Side-chain changes in a nanobody against a DM2 domain-containing protein

The starting design is a 126-residue nanobody that sits against a largely helical face of a DM2 domain-containing protein, mostly through CDR1 and CDR3. All structures and binding effects here are computed, and none has been measured.

Target sequence: MKPLPVSPALKKFVGAPEVSRPEAVKKIWDHIKSNNLQNPANKREIRCDDKLKSIFDGKETVGMMEIAELKACGILDKENSHI

Starting nanobody: QVQLVESGGGPVEAGGSLRLSCAASGRTFDIYTFAWFRQAPGKEREFLSVLQWADGTASIADSVKGRFTMSRDPAKITVYLQMNGLKPEDTAVYYCAAVPGPDLDEDEMRELADDWGQGTQVTVSS

The predicted pose of the binder on its target:
């Protein structure tokens, strides 16, 4: 499994110079669950704390698909470079 | 987002076996958690099993442990539910579900699932 290039913010968050998409998403979700960042009225919506805002370009909230794709962090699908 | 198609259901005699398939298509399924649920008439959907796609780790609900197993085939981008020792009370529509997130449990899959298949009917005759 080849790691993909990551933004500086994501590097700081995961604590590693390279990370695979599954590893990055897992670390983000571990953070979300341990800090109870899901909106209780809509748990598919994540209320970003300062750490997540640094990853997601300052957004106040992100959706589950935004996390899965990690587009704001610069991670791109190996076969899909037009994003 | 992924799209899901269940298949493999049908009539079966008690004591028999079936393998259900849930073929997935779409992007980023490598970070999805998949689950099987079933729903008998007049009942709420019942959780059966959950599998994390990335490493294939799966767990099975206690009510069907020992009879049902969940697995995946990375080449076909498909999850399976192998059902053995079928009983009339297993008669239901079986659904697969997918959620973009790793290591989700039963409660999380039930609450967060938005990508459901259309279901496949299993009918177990006595």
């Amino acid at each position: 499994m080849k790691p993909l290039p990551v933004s500086p913010a994501l590097k700081k968050f995961v604590g590693a110079p390279e990370v695979s998409r599954p590893e990055a998403v897992k670390k983000i979700w571990d953070h979300i669950k341990s800090n109870n960042l899901q909106n209780p009225a809509n748990k598919r919506e994540i209320r970003c704390d300062d750490k997540l805002k640094s990853i997601f370009d300052g957004k106040e909230t992100v959706g589950m698909m935004e996390i899965a794709e990690l587009k704001a962090c610069g991670i791109l699908d190996k076969e899909n470079s037009h994003i | 987002q992924v799209q899901l198609v269940e298949s493999g259901g049908g009539p079966v005699e008690a004591g028999g076996s079936l393998r259900l398939s849930c073929a997935a298509s779409g992007r980023t399924f490598d970070i999805y958690t998949f689950a099987w649920f079933r729903q008998a008439p007049g009942k709420e959907r019942e959780f059966l099993s959950v599998l994390q796609w990335a490493d294939g780790t799966a767990s099975i609900a206690d009510s069907v442990k020992g009879r049902f197993t969940m697995s995946r085939d990375p080449a076909k981008i498909t999850v399976y539910l192998q059902m053995n020792g079928l009983k009339p009370e297993d008669t239901a529509v079986y659904y697969c579900a997918a959620v973009p997130g790793p290591d989700l449990d039963e409660d999380e899959m039930r609450e967060l699932a938005d990508d459901w298949g259309q279901g496949t009917q299993v009918t177990v005759s006595s």

Numbering runs sequentially along each chain, with no antibody scheme. In CDR1, Thr28 touches target Glu69, and Ile31 rests on target Arg21, Pro22, Val25 and Ala68. In CDR3, Val99, Pro100 and Leu112 meet the target's Met64/Met65 patch, while Pro102 lies against its Val25, Lys26 and Trp29. The binder's Asp103, Glu108, Glu111 and Asp114 form salt bridges with target Lys26, Lys33, Lys43 and Arg44, respectively. Each candidate is built on the running best and compared with it.

If I31G+T33S+A54G goes ahead, the running best is predicted to remain the better binder. The candidate has no reliable pose, so its contacts are unknown. Binder Thr33 and Ala54 had little or no contact, but glycine at 31 removes a side chain that covered a mostly nonpolar patch, a plausible cost.

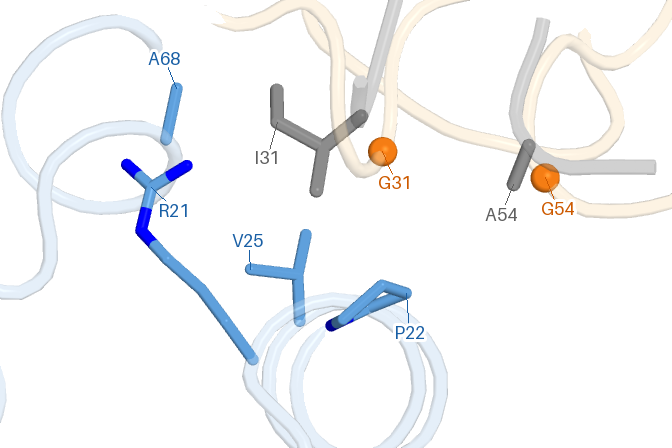
I31G and A54G near target Arg21, Pro22, Val25 and Ala68, with old side chains gray, new ones orange and target residues blue. Here and below, any dashes link polar atoms that lie close in one sampled model; only those that persist from model to model count as bonds in the text.

Carrying G101A+L112V, the binder forms a stronger predicted interaction than the running best. Alanine's added methyl group rests on target Trp29, which glycine only grazed. Val112 keeps leucine's contacts with target Lys43, Arg44 and Met64, though not its backbone hydrogen bond to Arg44. Binder Asp30 also settles against target Pro22, while Thr28 leaves target Glu69. Filling space beside the tryptophan may help, but neither change is tested alone. Both carry forward.

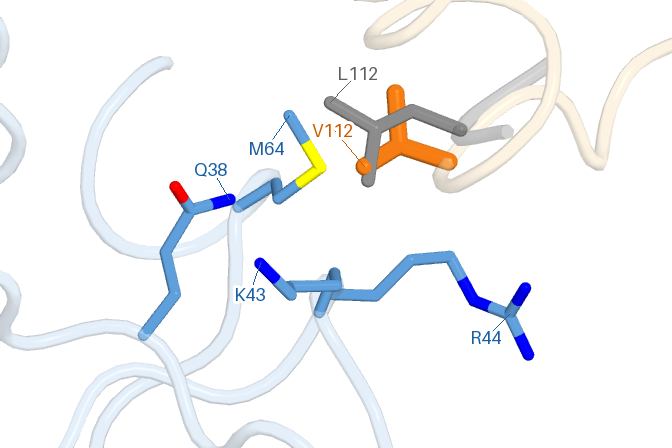
L112V with target Gln38, Lys43, Arg44 and Met64.

D103L+E108K+E111V makes predicted binding weaker. The salt bridges to target Lys26, Lys33 and Lys43 all disappear. Leu103 finds target Trp29 and Val111 still touches Lys43, but this packing apparently cannot compensate, especially with a new positive charge near Lys33.

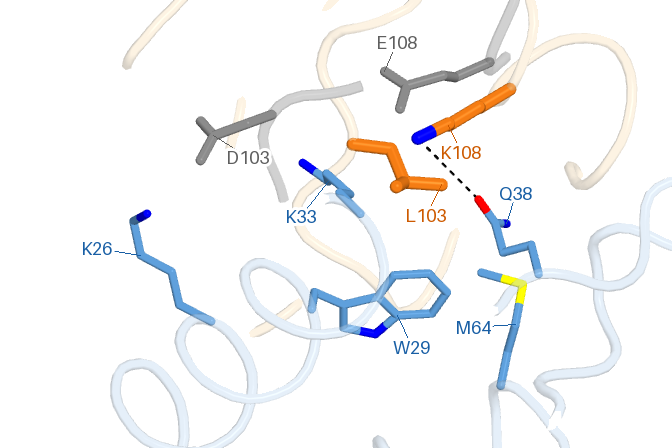
D103L and E108K with target Lys26, Trp29, Lys33 and Gln38.

With D30E+Y32E, the running best is expected to stay ahead. Binder Asp30 had a salt bridge with target Arg21. The pose now shifts, leaving the longer Glu30 by target Met65 and Ala68, close to the like charge of Glu69. Glu32 gains a salt bridge with target Lys71, but binder Ile31 comes off Pro22 and Val25, which looks like a poor exchange.

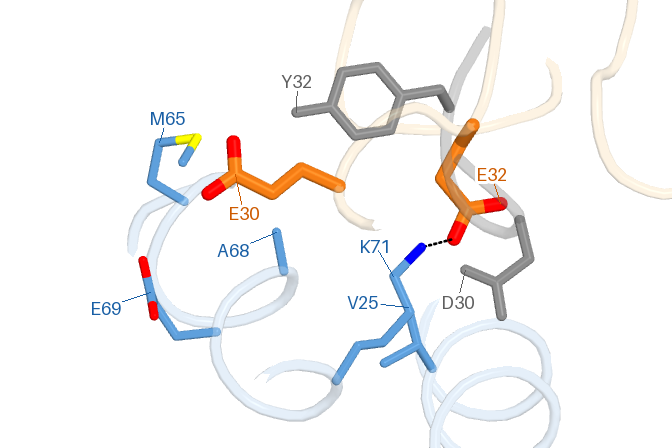
D30E and Y32E near target Met65, Ala68, Glu69 and Lys71, with the old binder laid onto the new pose.

Carrying P100V+E111A+D114E, the binder has a far weaker computed interaction. No dependable pose emerges. Pro100 had packed against target Met64 and Met65, and position 114 against Arg44. Alanine cannot keep Glu111's salt bridge to target Lys43, which makes it a suspect, though the changes cannot be separated.

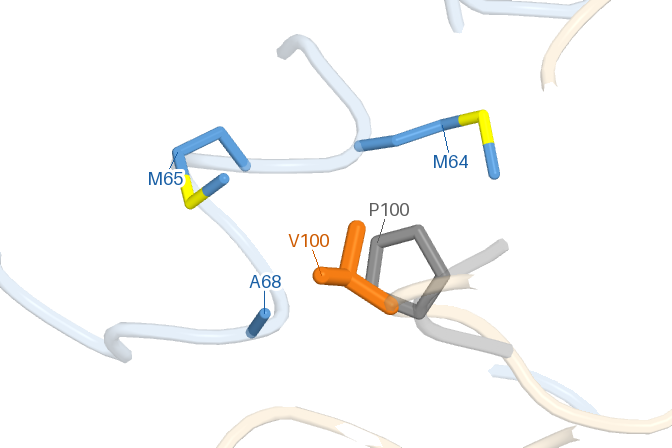
P100V with target Met64, Met65 and Ala68.

Y32E+D103E+D114E makes predicted binding far weaker, again without a trustworthy pose. Two changes merely lengthen acids that faced target Lys26 and Arg44. The other swaps an aromatic ring that brushed target Met65 for a charge. The old contacts alone do not explain so large a loss.

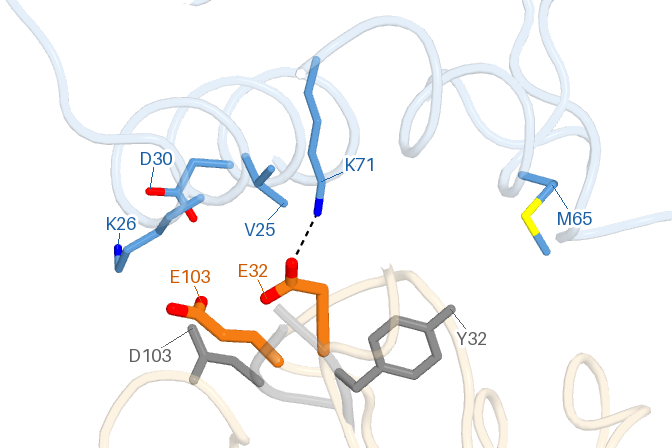
D103E and Y32E with the target's Val25, Lys26, Asp30, Met65 and Lys71.

If D30N+I31L+V99S goes ahead, the running best is predicted to be much the better binder. Neutral Asn30 loses both the salt bridge to target Arg21 and the contact with Pro22, and polar Ser99 hardly reaches target Met64. Leu31 keeps isoleucine's partners. New polar contacts from binder Arg27 and Glu111 do not appear to cover the losses.

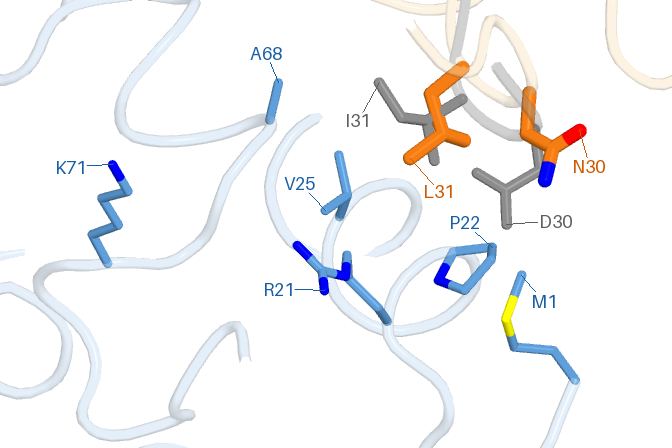
I31L and D30N with target Arg21, Pro22, Val25 and Ala68.

Carrying P100V+D103N+V112L, the binder roughly matches the running best in predicted strength. Val100 covers the same target methionines as proline, and Leu112 regains the backbone hydrogen bond to target Arg44. Asn103 gives up the salt bridge with target Lys26 but keeps a backbone hydrogen bond to Lys33, hinting that this charge is dispensable. The running best stays as it is.

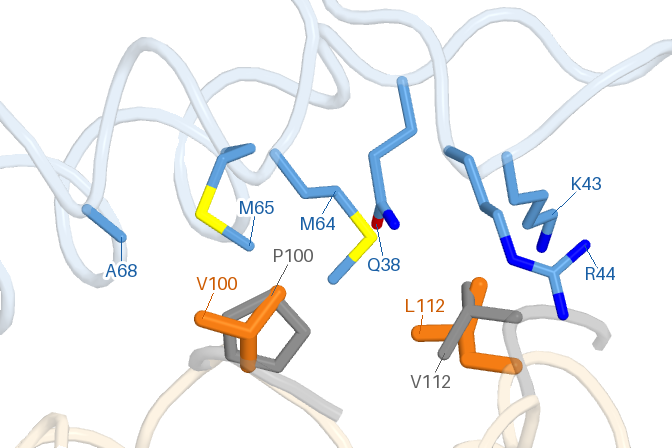
V112L and P100V with target Lys43, Arg44, Met64 and Met65.

I31V+M109F+D114E makes predicted binding stronger. The smaller Val31 adds target Arg21 and Ala68 to its contacts with Pro22 and Val25, and binder Thr28 now meets target Ala68 and Glu69, suggesting that CDR1 seats more closely. Glu114 forms a salt bridge with target Arg44, where aspartate had been only packing. Position 109 has no steady target contact before or after. All three carry forward. D114E also featured in two large predicted losses, so its company evidently matters.

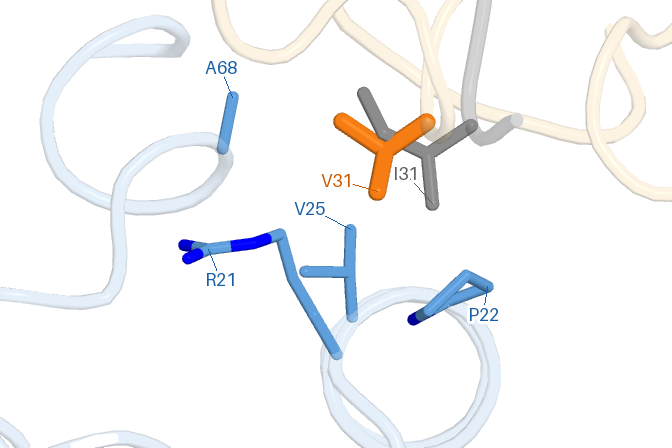
I31V with target Arg21, Pro22, Val25 and Ala68.

With D30F+Y32T, the running best is expected to remain the better binder. Phe30 lies against target Met1, Arg21 and Pro22 but cannot form aspartate's salt bridge, and Thr32 loses tyrosine's light touch on target Met65. Arg21 seems better served by an opposite charge than by a ring.

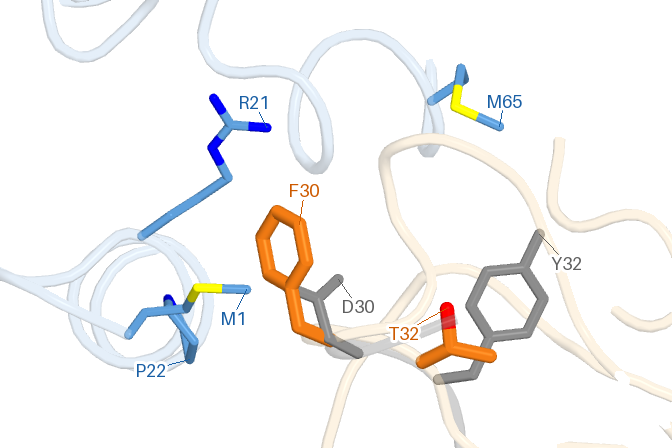
D30F and Y32T with target Met1, Arg21, Pro22 and Met65.

Carrying T28N+V112I, the binder forms a weaker modelled interaction. Asn28 trades packing on target Ala68 and Glu69 for a hydrogen bond to Arg21. Ile112 keeps valine's partners and makes a backbone hydrogen bond to target Arg44. The contacts offer no clear reason for the decline.

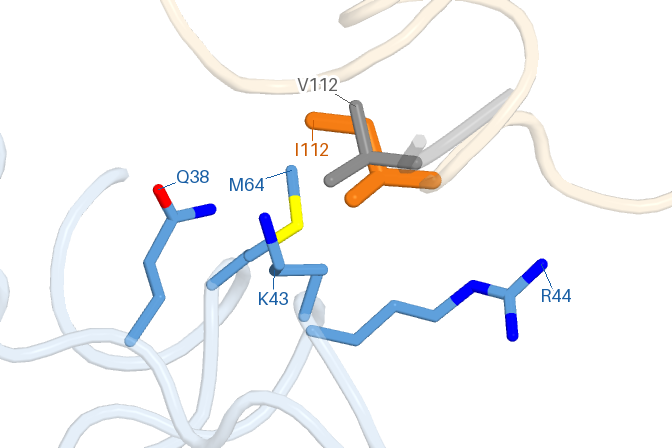
V112I with target Gln38, Lys43, Arg44 and Met64.

D30E+Y32V+P102D makes predicted binding far weaker. The pose shifts, and Glu30 again leaves target Arg21 and ends up near Glu69. Val32 reaches target Val25, but Asp102 retains only Trp29 from proline's contacts with target Val25, Lys26 and Trp29. A carboxylate probably fits this largely nonpolar spot poorly.

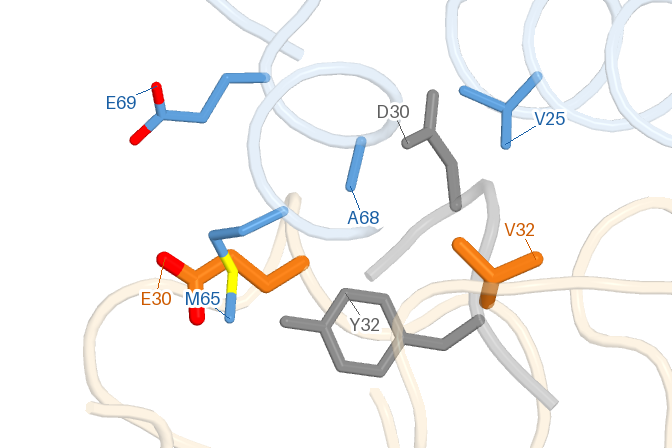
D30E and Y32V near target Val25, Met65, Ala68 and Glu69, with the old binder laid onto the new pose.

If T28S+Q52N+D103N goes ahead, the running best is predicted to be outperformed. Ser28 leaves target Ala68 and Glu69 and only skims Arg21, while binder Arg27 gains packing on target Met65. Position 52 has no steady contact either way. Asn103 loses the salt bridge to target Lys26 and keeps the backbone hydrogen bond to Lys33, but it also ends a like-charge approach to the target's Asp30. That relief may contribute, although the earlier candidate with D103N only drew level. All three carry forward.

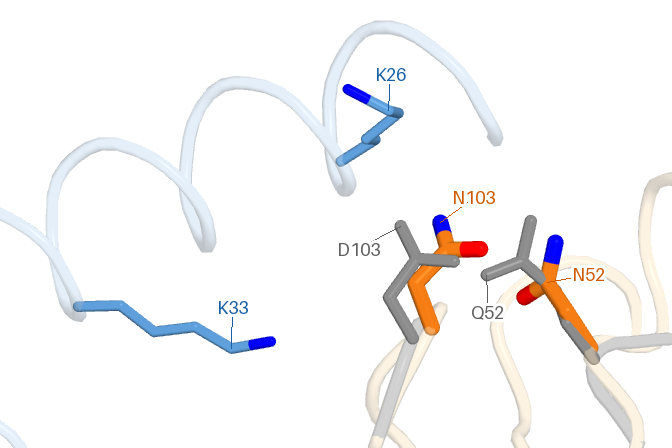
D103N and Q52N with target Lys26 and Lys33.

Carrying Y32D+V112S+E114D, the binder has a far weaker predicted interaction. Ser112 still touches target Met64 and keeps the backbone hydrogen bond, but no longer packs against target Lys43 and Arg44. Asp114 preserves its salt bridge, and Asp32 makes no steady contact. The lost nonpolar side chain at 112 and the lost tyrosine are the likelier causes.

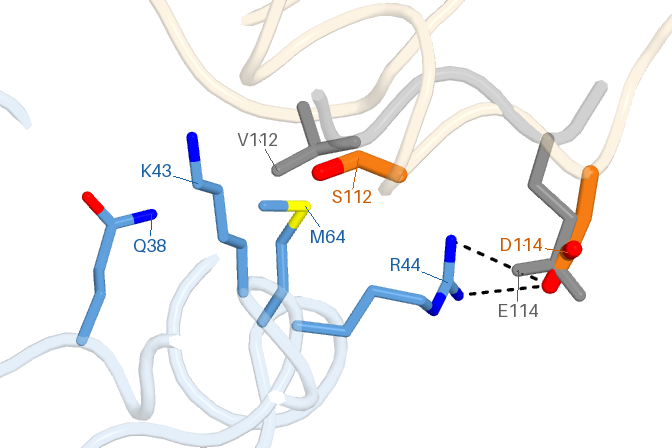
V112S and E114D with target Lys43, Arg44 and Met64.

V31I+A54G+E111R makes computed binding weaker. Ile31 adds a contact with target Pro22, while Gly54 loses alanine's contact with that residue. Arg111 replaces a salt bridge to target Lys43 with a positive charge right beside it, the most obvious liability.

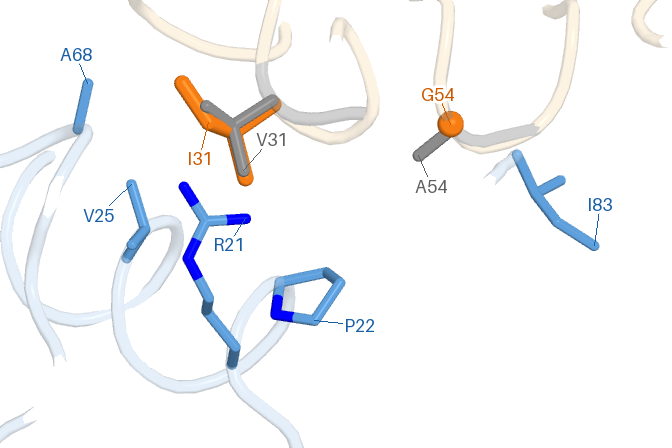
V31I and A54G near target Arg21, Pro22, Val25 and Ala68, with the old binder laid onto the new pose.

With V31I+P100V+E108P, the running best is predicted to stay far ahead. Ile31 and Val100 both touch more of the target than before. However, Pro108 abandons the salt bridge and packing with target Lys33, and binder Arg27 loses target Met65 and Glu69. Proline may also distort CDR3, and the extra nonpolar contact does not rescue the candidate.

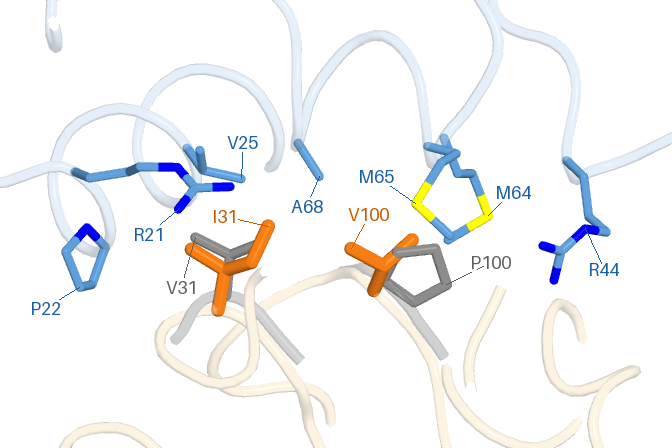
V31I and P100V with target Arg21, Pro22, Val25, Met64, Met65 and Ala68.

The best design overall carries T28S+I31V+Q52N+G101A+D103N+M109F+L112V+D114E. It is predicted to bind far better than the starting design, and its interface is modelled with confidence.

Final nanobody: QVQLVESGGGPVEAGGSLRLSCAASGRSFDVYTFAWFRQAPGKEREFLSVLNWADGTASIADSVKGRFTMSRDPAKITVYLQMNGLKPEDTAVYYCAAVPAPNLDEDEFREVAEDWGQGTQVTVSS

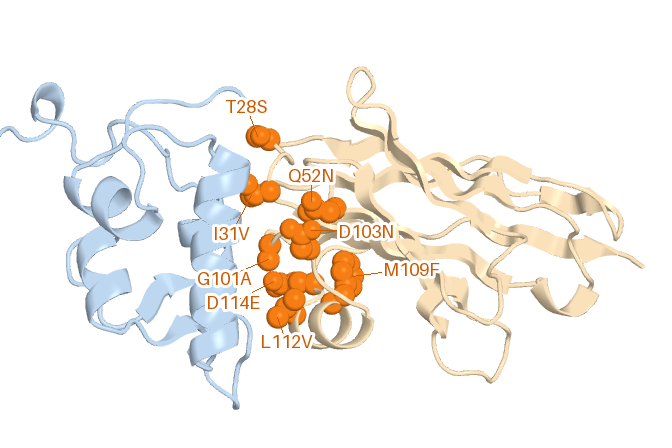
The whole final complex, with the target pale blue, the binder pale orange and side chains that differ from the start as orange spheres.

Since every candidate combines changes, the preferences at individual positions are inferences. In the middle of the interface, the predictions favor compact nonpolar binder residues: Val31 on target Val25 and Ala68, Pro100 on the methionines, Ala101 and Pro102 on Trp29, and Val112 against Lys43, Arg44 and Met64. Around these they favor acids facing the target's positive charges, with binder Asp30 at Arg21, Glu108 at Lys33, Glu111 at Lys43 and Glu114 at Arg44. Binder Arg27 supplies the reverse pairing with target Glu69. Position 103, between target Lys26 and Asp30, can be a neutral asparagine.

The predictions argue against removing or reversing the charges at binder positions 30, 108 and 111, lengthening Asp30, or putting polar side chains at 99, 102 and 112. They also favor keeping binder Tyr32: it makes little contact, yet every candidate that replaces it is predicted to bind more weakly.